Client: My target is a Stenotrophomonas peptidase S24/S26A/S26B/S26C domain-containing protein: MTPIVHQPSPPAIGQTPDAHSEFSDTARWATVALTDSQNAPRYVPGDVLVIDLEVTEFRGDALYAVEIDGEALIRYVQVRPAGLYVYALSGIYEGHTIPRAALRVLGLVTYANTLRRV

My starting nanobody, numbered sequentially, is: QVQLQESGGGLVQPGGSLRLSCAASGLTVVFAAMSWYRQAPGKERELVATTRLRSGSTQYADSVKGRFTISRDNAKNTVSLQMNSLKPEDTAVYYCNLRDLLSSGREEYWGQGTQVTVSS

Predicted complex (target, then binder):
Amino acid sequence: MTPIVHQPSPPAIGQTPDAHSEFSDTARWATVALTDSQNAPRYVPGDVLVIDLEVTEFRGDALYAVEIDGEALIRYVQVRPAGLYVYALSGIYEGHTIPRAALRVLGLVTYANTLRRV
Amino acid sequence: QVQLQESGGGLVQPGGSLRLSCAASGLTVVFAAMSWYRQAPGKERELVATTRLRSGSTQYADSVKGRFTISRDNAKNTVSLQMNSLKPEDTAVYYCNLRDLLSSGREEYWGQGTQVTVSS
């Protein structure tokens, strides 16, 4: 059975959360513009990601905003026998496996606006 | 554009307390860290304390652990530094800093600084 899901509309590209959403745990959506190629070739500088900030734990293999060593990073997280494998798609940095309890999820990447040659 | 304004500095006796505040306006950074730095005459600027706004995690310089507390006021977009048990070596200009935590790390904003003087 495939459920029909009504997804909420993401914020418009280029919109920032209002000032209250920067300091409020009730803010849901954020948009971030990528400035690096860590998840190339799928995501490149200039792409805009829409992040669901209500997702604060691992909810399956996906692209997340995570906190690692005090930094916010966009990383794929995947279930492996030994734990959660955290990596950037480009492979420029070696991925690593961590216990599920050690993963600090800041949000789930749900939508992207990308420009690609077809 | 982000603007940061410090307040709460002043002259205090050794062992005394002060509370610094940093008000942020124009905040557009989604995953931000707000920090206090200080610079004494003739010394390099040094990190004092950091709080990460989404996660709430904090870090402190060893020299201030147990004496200083960084905190956030959700209602006013402010970050405060409670400074207790002040020592003469805490005398410095204290600066508020905001940094984008995403990997680019290139967006950083500074306040103008507030003087803290600890002397008898």

Consultant: Every structure and outcome here is computed rather than measured.

Client: Any binding penalty from p.Phe31Leu/p.Arg54Asp/p.Arg99Gln in the nanobody?

Consultant: Yes, a large predicted penalty. Originally, CDR1's Phe31 nestles among target Ile51, Leu53, Ala65, Ala72 and Leu106, CDR2's Arg54 hydrogen-bonds to the target's Ser24 backbone, and CDR3's Arg99 pairs with target Glu71. Without that ring and both positive charges, no reliable placement emerges. The starting design remains the current lead.

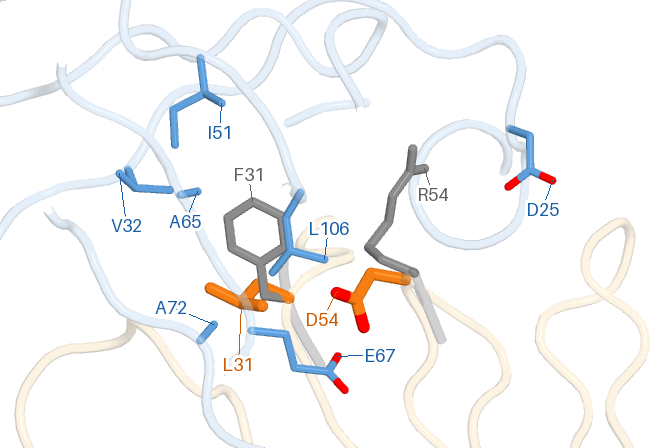
p.Phe31Leu/p.Arg54Asp overlaid on the earlier pose near target Asp25 and Leu106, with old side chains gray, new ones orange and target residues blue. Each close-up shows one of several predicted models, with close polar atoms joined by dashes; the text goes by what most predictions agree on, which may be fewer bonds.

Client: Judge the p.Phe31Tyr/p.Arg54Asn/p.Ser57Leu variant: does binding drop?

Consultant: Yes, predicted binding drops sharply. Tyrosine brings a hydroxyl to a greasy patch, asparagine lacks arginine's reach, and leucine cannot make the hydrogen bond from CDR2's Ser57 to target Glu67. Any could contribute, but the new contacts are uncertain.

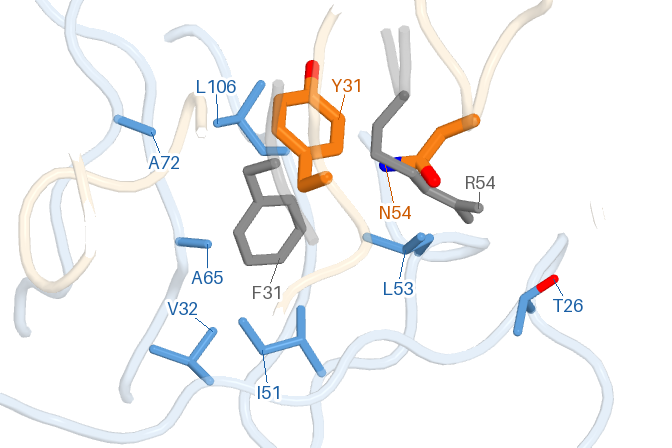
p.Phe31Tyr/p.Arg54Asn near target Ile51, Leu53 and Leu106.

Client: Is p.Val30Met/p.Phe31Leu/p.Leu101Tyr worth synthesizing for tighter binding?

Consultant: No, it is expected to bind far worse. CDR1's Val30 touches target Ala30 and Val32, while CDR3's Leu101 lies against target Ala72, backbone bonded to backbone. Enlarging both while removing Phe31's ring may spoil the fit; no dependable complex emerges.

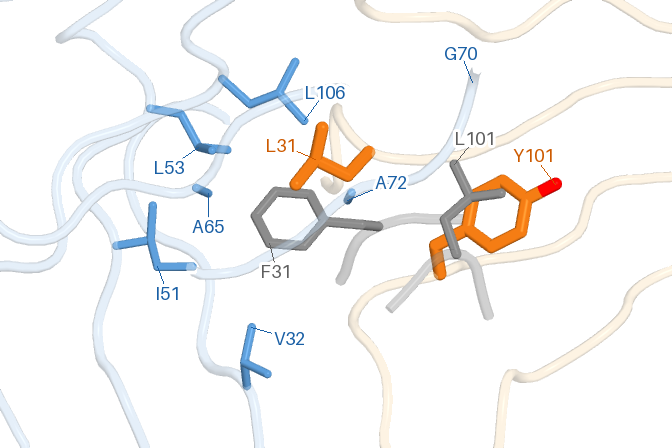
p.Phe31Leu/p.Leu101Tyr near target Ile51, Gly70 and Ala72.

Client: Would p.Arg99Tyr/p.Leu102Met/p.Ser104Arg be a stronger or weaker candidate?

Consultant: Weaker, the prediction suggests. These CDR3 edits remove Arg99's charge, replace Leu102 against target Val32, Ala72 and Ile74, and swap out Ser104, which hydrogen-bonds to target Thr35. The variant's placement is too uncertain to single out a cause.

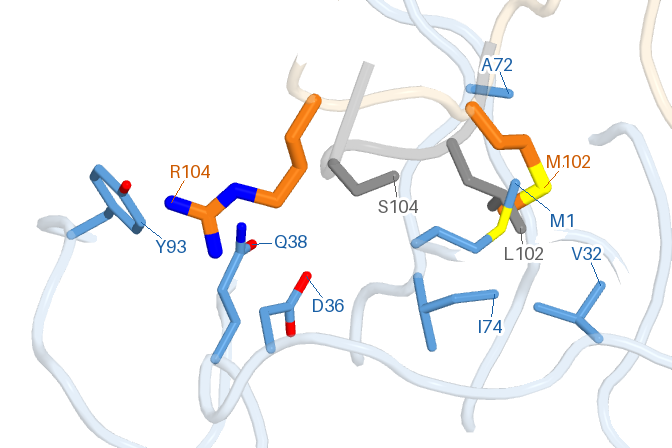
p.Leu102Met/p.Ser104Arg near target Val32, Asp36 and Ile74.

Client: What's the binding outcome of p.Thr28Ser/p.Leu101Ile/p.Ser104Pro?

Consultant: A predicted improvement, making this the current lead. Ile101 keeps the backbone bond to target Ala72, and the nanobody's Ser103 gains another. Pro104 trades the hydrogen bond with target Thr35 for contact with target Asp36, while CDR1's position 28 only grazes the target either way. Branched isoleucine and rigid proline may steady CDR3, though neither is isolated.

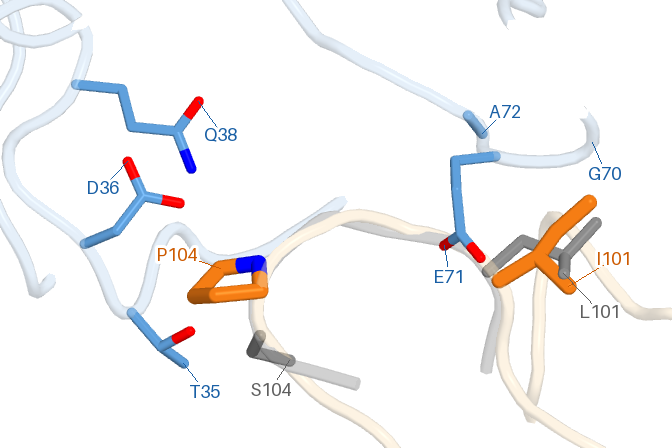
p.Leu101Ile/p.Ser104Pro near target Thr35, Asp36 and Ala72.

Client: Would you expect p.Val30Pro/p.Arg52Tyr/p.Ser103Asn to loosen the hold?

Consultant: No, the modelled hold tightens, so this becomes the current lead. Asn103 retains serine's bonds to target Gln38 and Ala72, adds a hydrogen bond to target Glu71 and touches target Leu73, plausibly through its longer amide. CDR2's Tyr52 gives up a bond to the target's Gly70 backbone but rests against that residue and target Glu67. Pro30 keeps only target Ala30. Ile101 now meets target Glu71, whose salt bridge with Arg99 disappears, so that bridge seems dispensable.

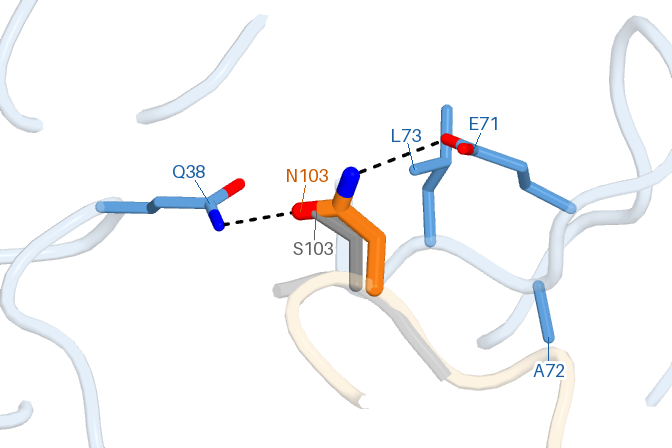
p.Ser103Asn near target Gln38, Glu71, Ala72 and Leu73.

Client: Any binding penalty from p.Pro30Met/p.Phe31Tyr/p.Leu102Val?

Consultant: Yes, a heavy one is predicted. Methionine replaces the compact proline beside target Ala30, position 31 again gains a hydroxyl, and valine shortens the reach toward target Val32 and Ile74. Hydrophobic packing may suffer, but no trustworthy arrangement shows how.

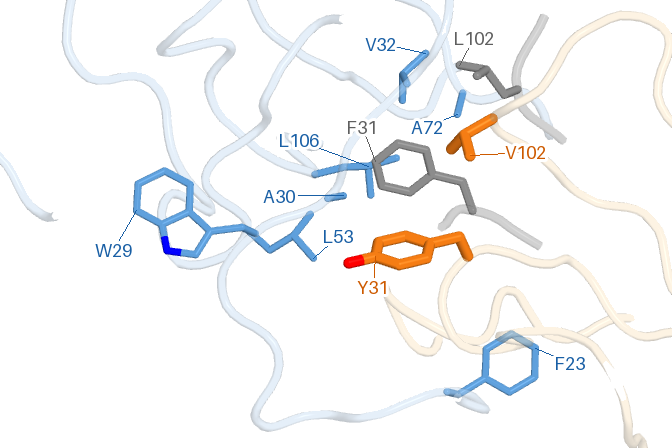
p.Phe31Tyr/p.Leu102Val overlaid on the earlier pose near target Val32, Ala72 and Leu106.

Client: Does binding drop with p.Val29Ile/p.Tyr52Phe/p.Ile101Thr?

Consultant: No, predicted binding holds steady, and the current lead stays. CDR1's position 29 has no lasting contact either way. Phe52 still meets target Glu67 and Gly70, suggesting the hydroxyl is optional. Thr101 loses side-chain contact with target Ala72 but keeps the backbone bond. The nanobody shifts, and Arg99 bonds to the target's Gly70 backbone.

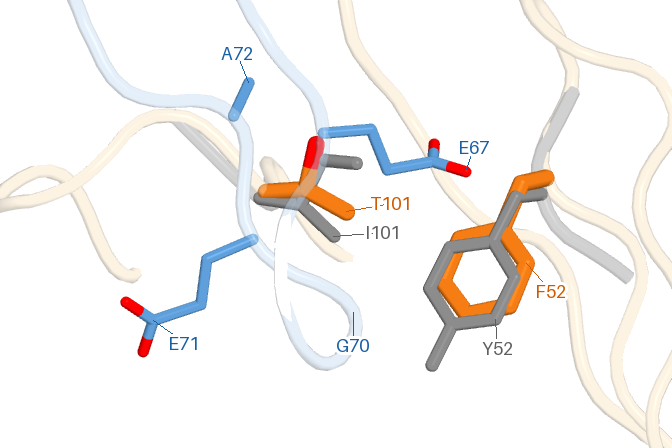
p.Tyr52Phe/p.Ile101Thr near target Glu67, Gly70, Glu71 and Ala72.

Client: Is p.Phe31Asn/p.Tyr52Phe/p.Leu102Trp worth making?

Consultant: No, expect far weaker binding. Phe52 was tolerated in the previous variant, so suspicion falls on polar asparagine in Phe31's hydrophobic site and bulky tryptophan beside target Val32 and Ile74. Without a credible bound structure, that remains inference.

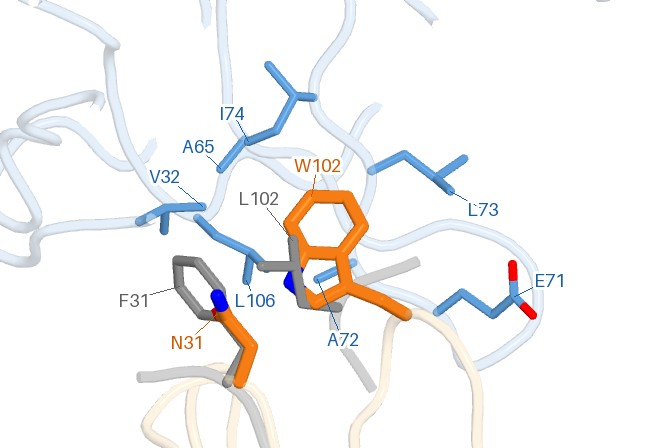
p.Phe31Asn/p.Leu102Trp overlaid on the earlier pose near target Val32, Ile74 and Leu106.

Client: Would p.Arg54Phe make a stronger or weaker candidate?

Consultant: Much weaker, by prediction. In the current lead, Arg54 lies against target Leu106, and this edit alone leaves the placement unresolved. A rigid, uncharged ring apparently cannot replace a long, flexible, positive side chain, even beside a leucine.

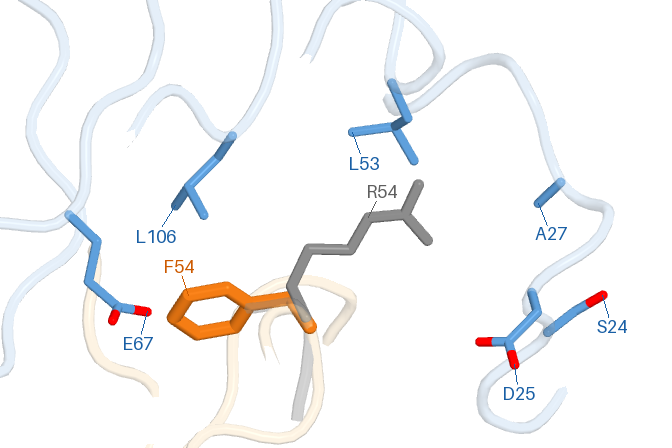
p.Arg54Phe overlaid on the earlier pose near target Ser24, Asp25 and Leu106.

Client: What's the outcome of p.Tyr52Phe/p.Ile101Leu/p.Pro104Ser?

Consultant: A large predicted reduction. Leu101 keeps its contacts, but Ser104 leaves target Asp36 and only brushes target Thr35, while Phe52 loses target Glu67. The nanobody shifts, and Asn103 loses its bonds to target Gln38, Glu71 and Ala72, although Arg99's salt bridge returns. This fits the idea that Ile101 and Pro104, together or singly, help position CDR3.

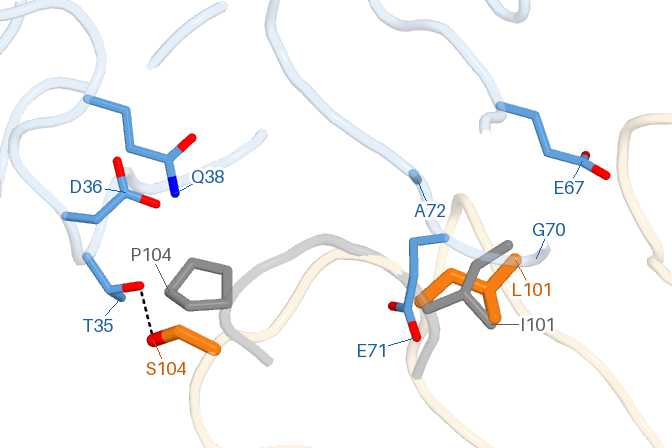
p.Ile101Leu/p.Pro104Ser near target Thr35, Asp36, Glu71 and Ala72.

Client: Would p.Gly26Arg/p.Pro30Leu/p.Leu53Trp loosen the hold?

Consultant: Yes, greatly, in the model. CDR1's Gly26 has no regular partner, Pro30 touches target Ala30, and CDR2's Leu53 leans on target Phe23. All three grow, so crowding is plausible, but the new contacts cannot be established.

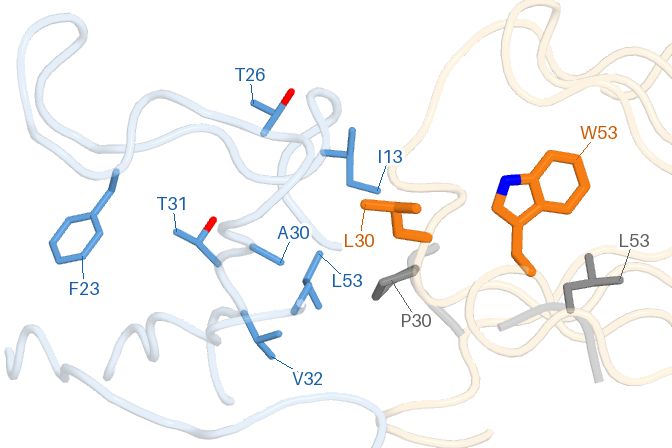
p.Pro30Leu/p.Leu53Trp near target Phe23, Ala30 and Val32.

Client: Any penalty from p.Leu27Asn/p.Phe31Met/p.Tyr52Thr?

Consultant: Yes, a severe predicted penalty. The nanobody binds in a different orientation. CDR1's position 27, now polar, loses target Phe23. Met31 keeps target Leu53 and Leu106 but misses target Ile51, Ala65 and Ala72, while Thr52 retains tyrosine's partners. Lost hydrophobic contact in CDR1 is the likeliest explanation.

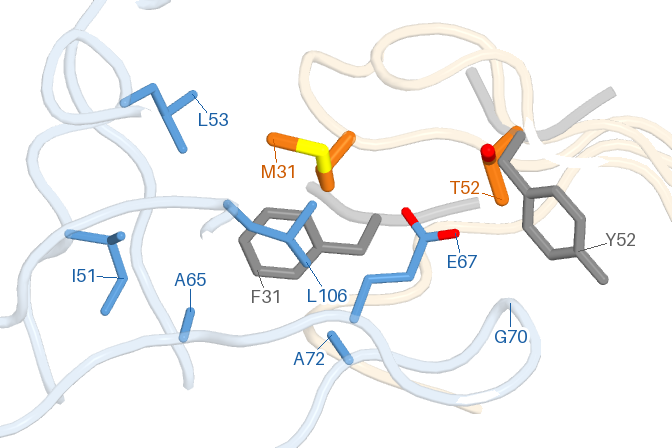
p.Phe31Met/p.Tyr52Thr near target Leu53, Glu67, Gly70 and Leu106.

Client: Judge p.Val29Leu/p.Tyr52Ala/p.Leu102Trp: does binding drop?

Consultant: Yes, computed binding drops. Position 29 still makes no steady contact, and Ala52 only skims target Glu67. Trp102 keeps leucine's partners, adding target Leu34 and a bond to the target's Ala33 backbone. But the nanobody shifts: Pro104 takes over target Glu71 from Ile101, Phe31 loses target Ala65, and Asn103 loses target Gln38. Local gains may come at the neighbors' expense.

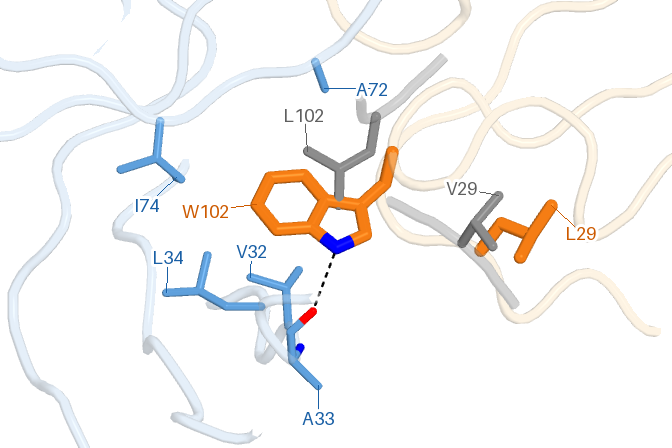
p.Val29Leu/p.Leu102Trp, with target Val32, Ala33, Leu34 and Ile74.

Client: Is p.Val29Ala/p.Arg54Lys/p.Ser55Asn worth synthesizing?

Consultant: No, predicted binding is much poorer, with no convincing docked structure. Val29 has no stable partner, but CDR2's Ser55 hydrogen-bonds to target Glu67 and touches target Arg104, where asparagine may fit badly. Lysine keeps position 54's charge without arginine's broad hydrogen-bonding tip. Their effects cannot be separated.

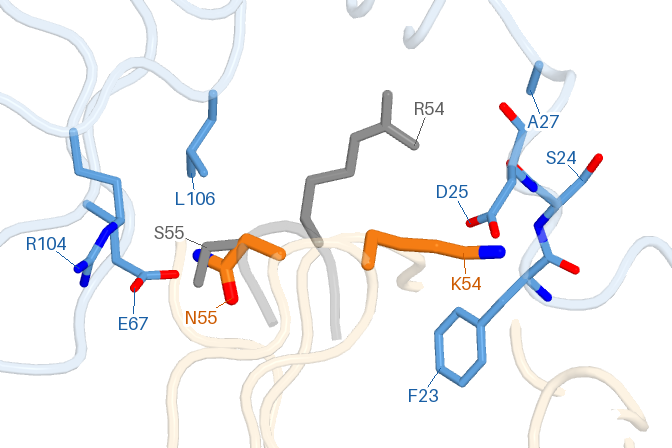
p.Arg54Lys/p.Ser55Asn overlaid on the earlier pose near target Asp25, Glu67 and Arg104.

Client: Is p.Ser28Thr/p.Tyr52Arg/p.Leu102Phe a stronger or weaker candidate?

Consultant: Weaker, the model indicates. Thr28 loses a faint contact with target Ala19, and Arg52 regains the target's Gly70 backbone but leaves target Glu67. Phe102 adds target Leu34 and Phe31 gains target Val32, while Ile101 loses target Glu71. The contacts give no clear cause, but again a ring at 102 reaches further without an overall gain.

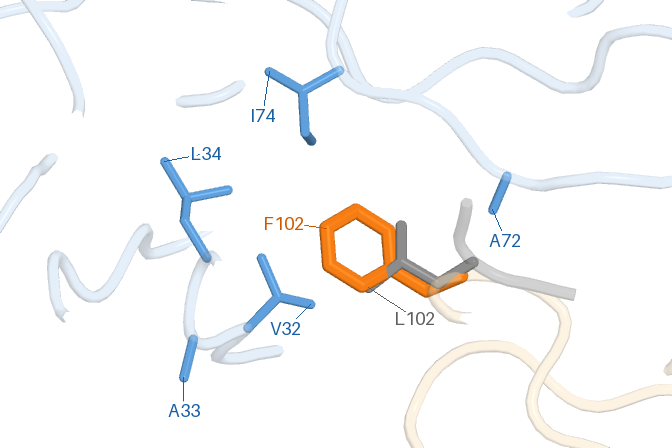
p.Leu102Phe near target Val32, Leu34, Ala72 and Ile74.

Client: What's the binding outcome of p.Gly105Ser?

Consultant: A predicted improvement, and it becomes the current lead. Neither residue at this CDR3 position steadily touches the target, and Arg54 loses target Leu106, so those contacts don't explain it. Serine may restrain a loop that glycine leaves flexible.

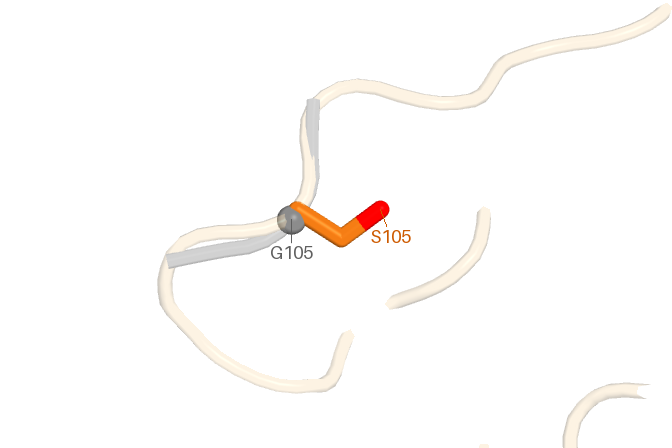
p.Gly105Ser, with no target residue close enough to draw.

Client: Would you expect p.Gly26Thr/p.Ser55Lys/p.Leu102Phe to loosen the hold?

Consultant: Yes, the predicted hold loosens greatly, and the placement becomes uncertain. Threonine restricts the backbone at noncontacting position 26, lysine puts bulk and positive charge beside target Arg104, and phenylalanine enlarges position 102. Any of these could contribute.

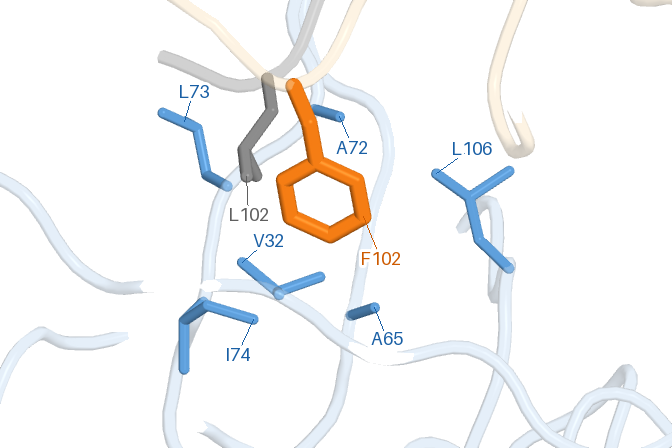
p.Leu102Phe near target Val32, Ala72, Ile74 and Leu106.

Client: Which design comes out best overall?

Consultant: The one carrying p.Thr28Ser/p.Val30Pro/p.Arg52Tyr/p.Leu101Ile/p.Ser103Asn/p.Ser104Pro/p.Gly105Ser, predicted to bind far better than the start, with a confidently modelled interface: QVQLQESGGGLVQPGGSLRLSCAASGLSVPFAAMSWYRQAPGKERELVATTYLRSGSTQYADSVKGRFTISRDNAKNTVSLQMNSLKPEDTAVYYCNLRDILNPSREEYWGQGTQVTVSS

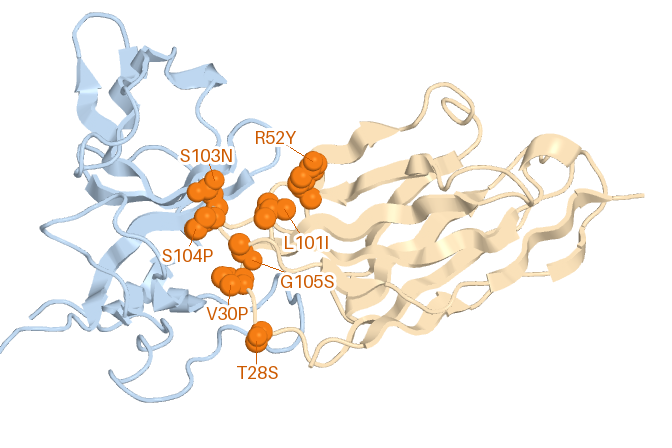
The whole final complex, target pale blue and nanobody pale orange, with side chains that differ from the start as orange spheres.

Client: What does this target want from a binder?

Consultant: The predictions favor a hydrophobic center: Phe31 among target Ile51, Leu53, Ala65, Ala72 and Leu106, and medium-sized Leu102 against target Val32, Ala72 and Ile74. The nanobody's Leu27 and Leu53 cover target Phe23, with compact Pro30 beside target Ala30.

In CDR3, they favor Ile101 and Asn103 pairing with the target's Ala72 backbone, Asn103's amide reaching target Gln38 and Glu71, and Pro104 followed by Ser105, which may steady the loop.

In CDR2, they favor a ring at 52 against target Glu67 and Gly70, and small polar serines at 55 and 57, bonding to target Glu67 and Arg104 respectively. Arg54 ends up bonding to the target's Ser24 backbone and pairing with target Asp25, as framework Arg72 also does with that aspartate.

They argue against replacing Phe31 or Arg54, or enlarging positions 30, 55 or 102. Among those, only p.Arg54Phe appears alone, so the other cautions rest on combined edits.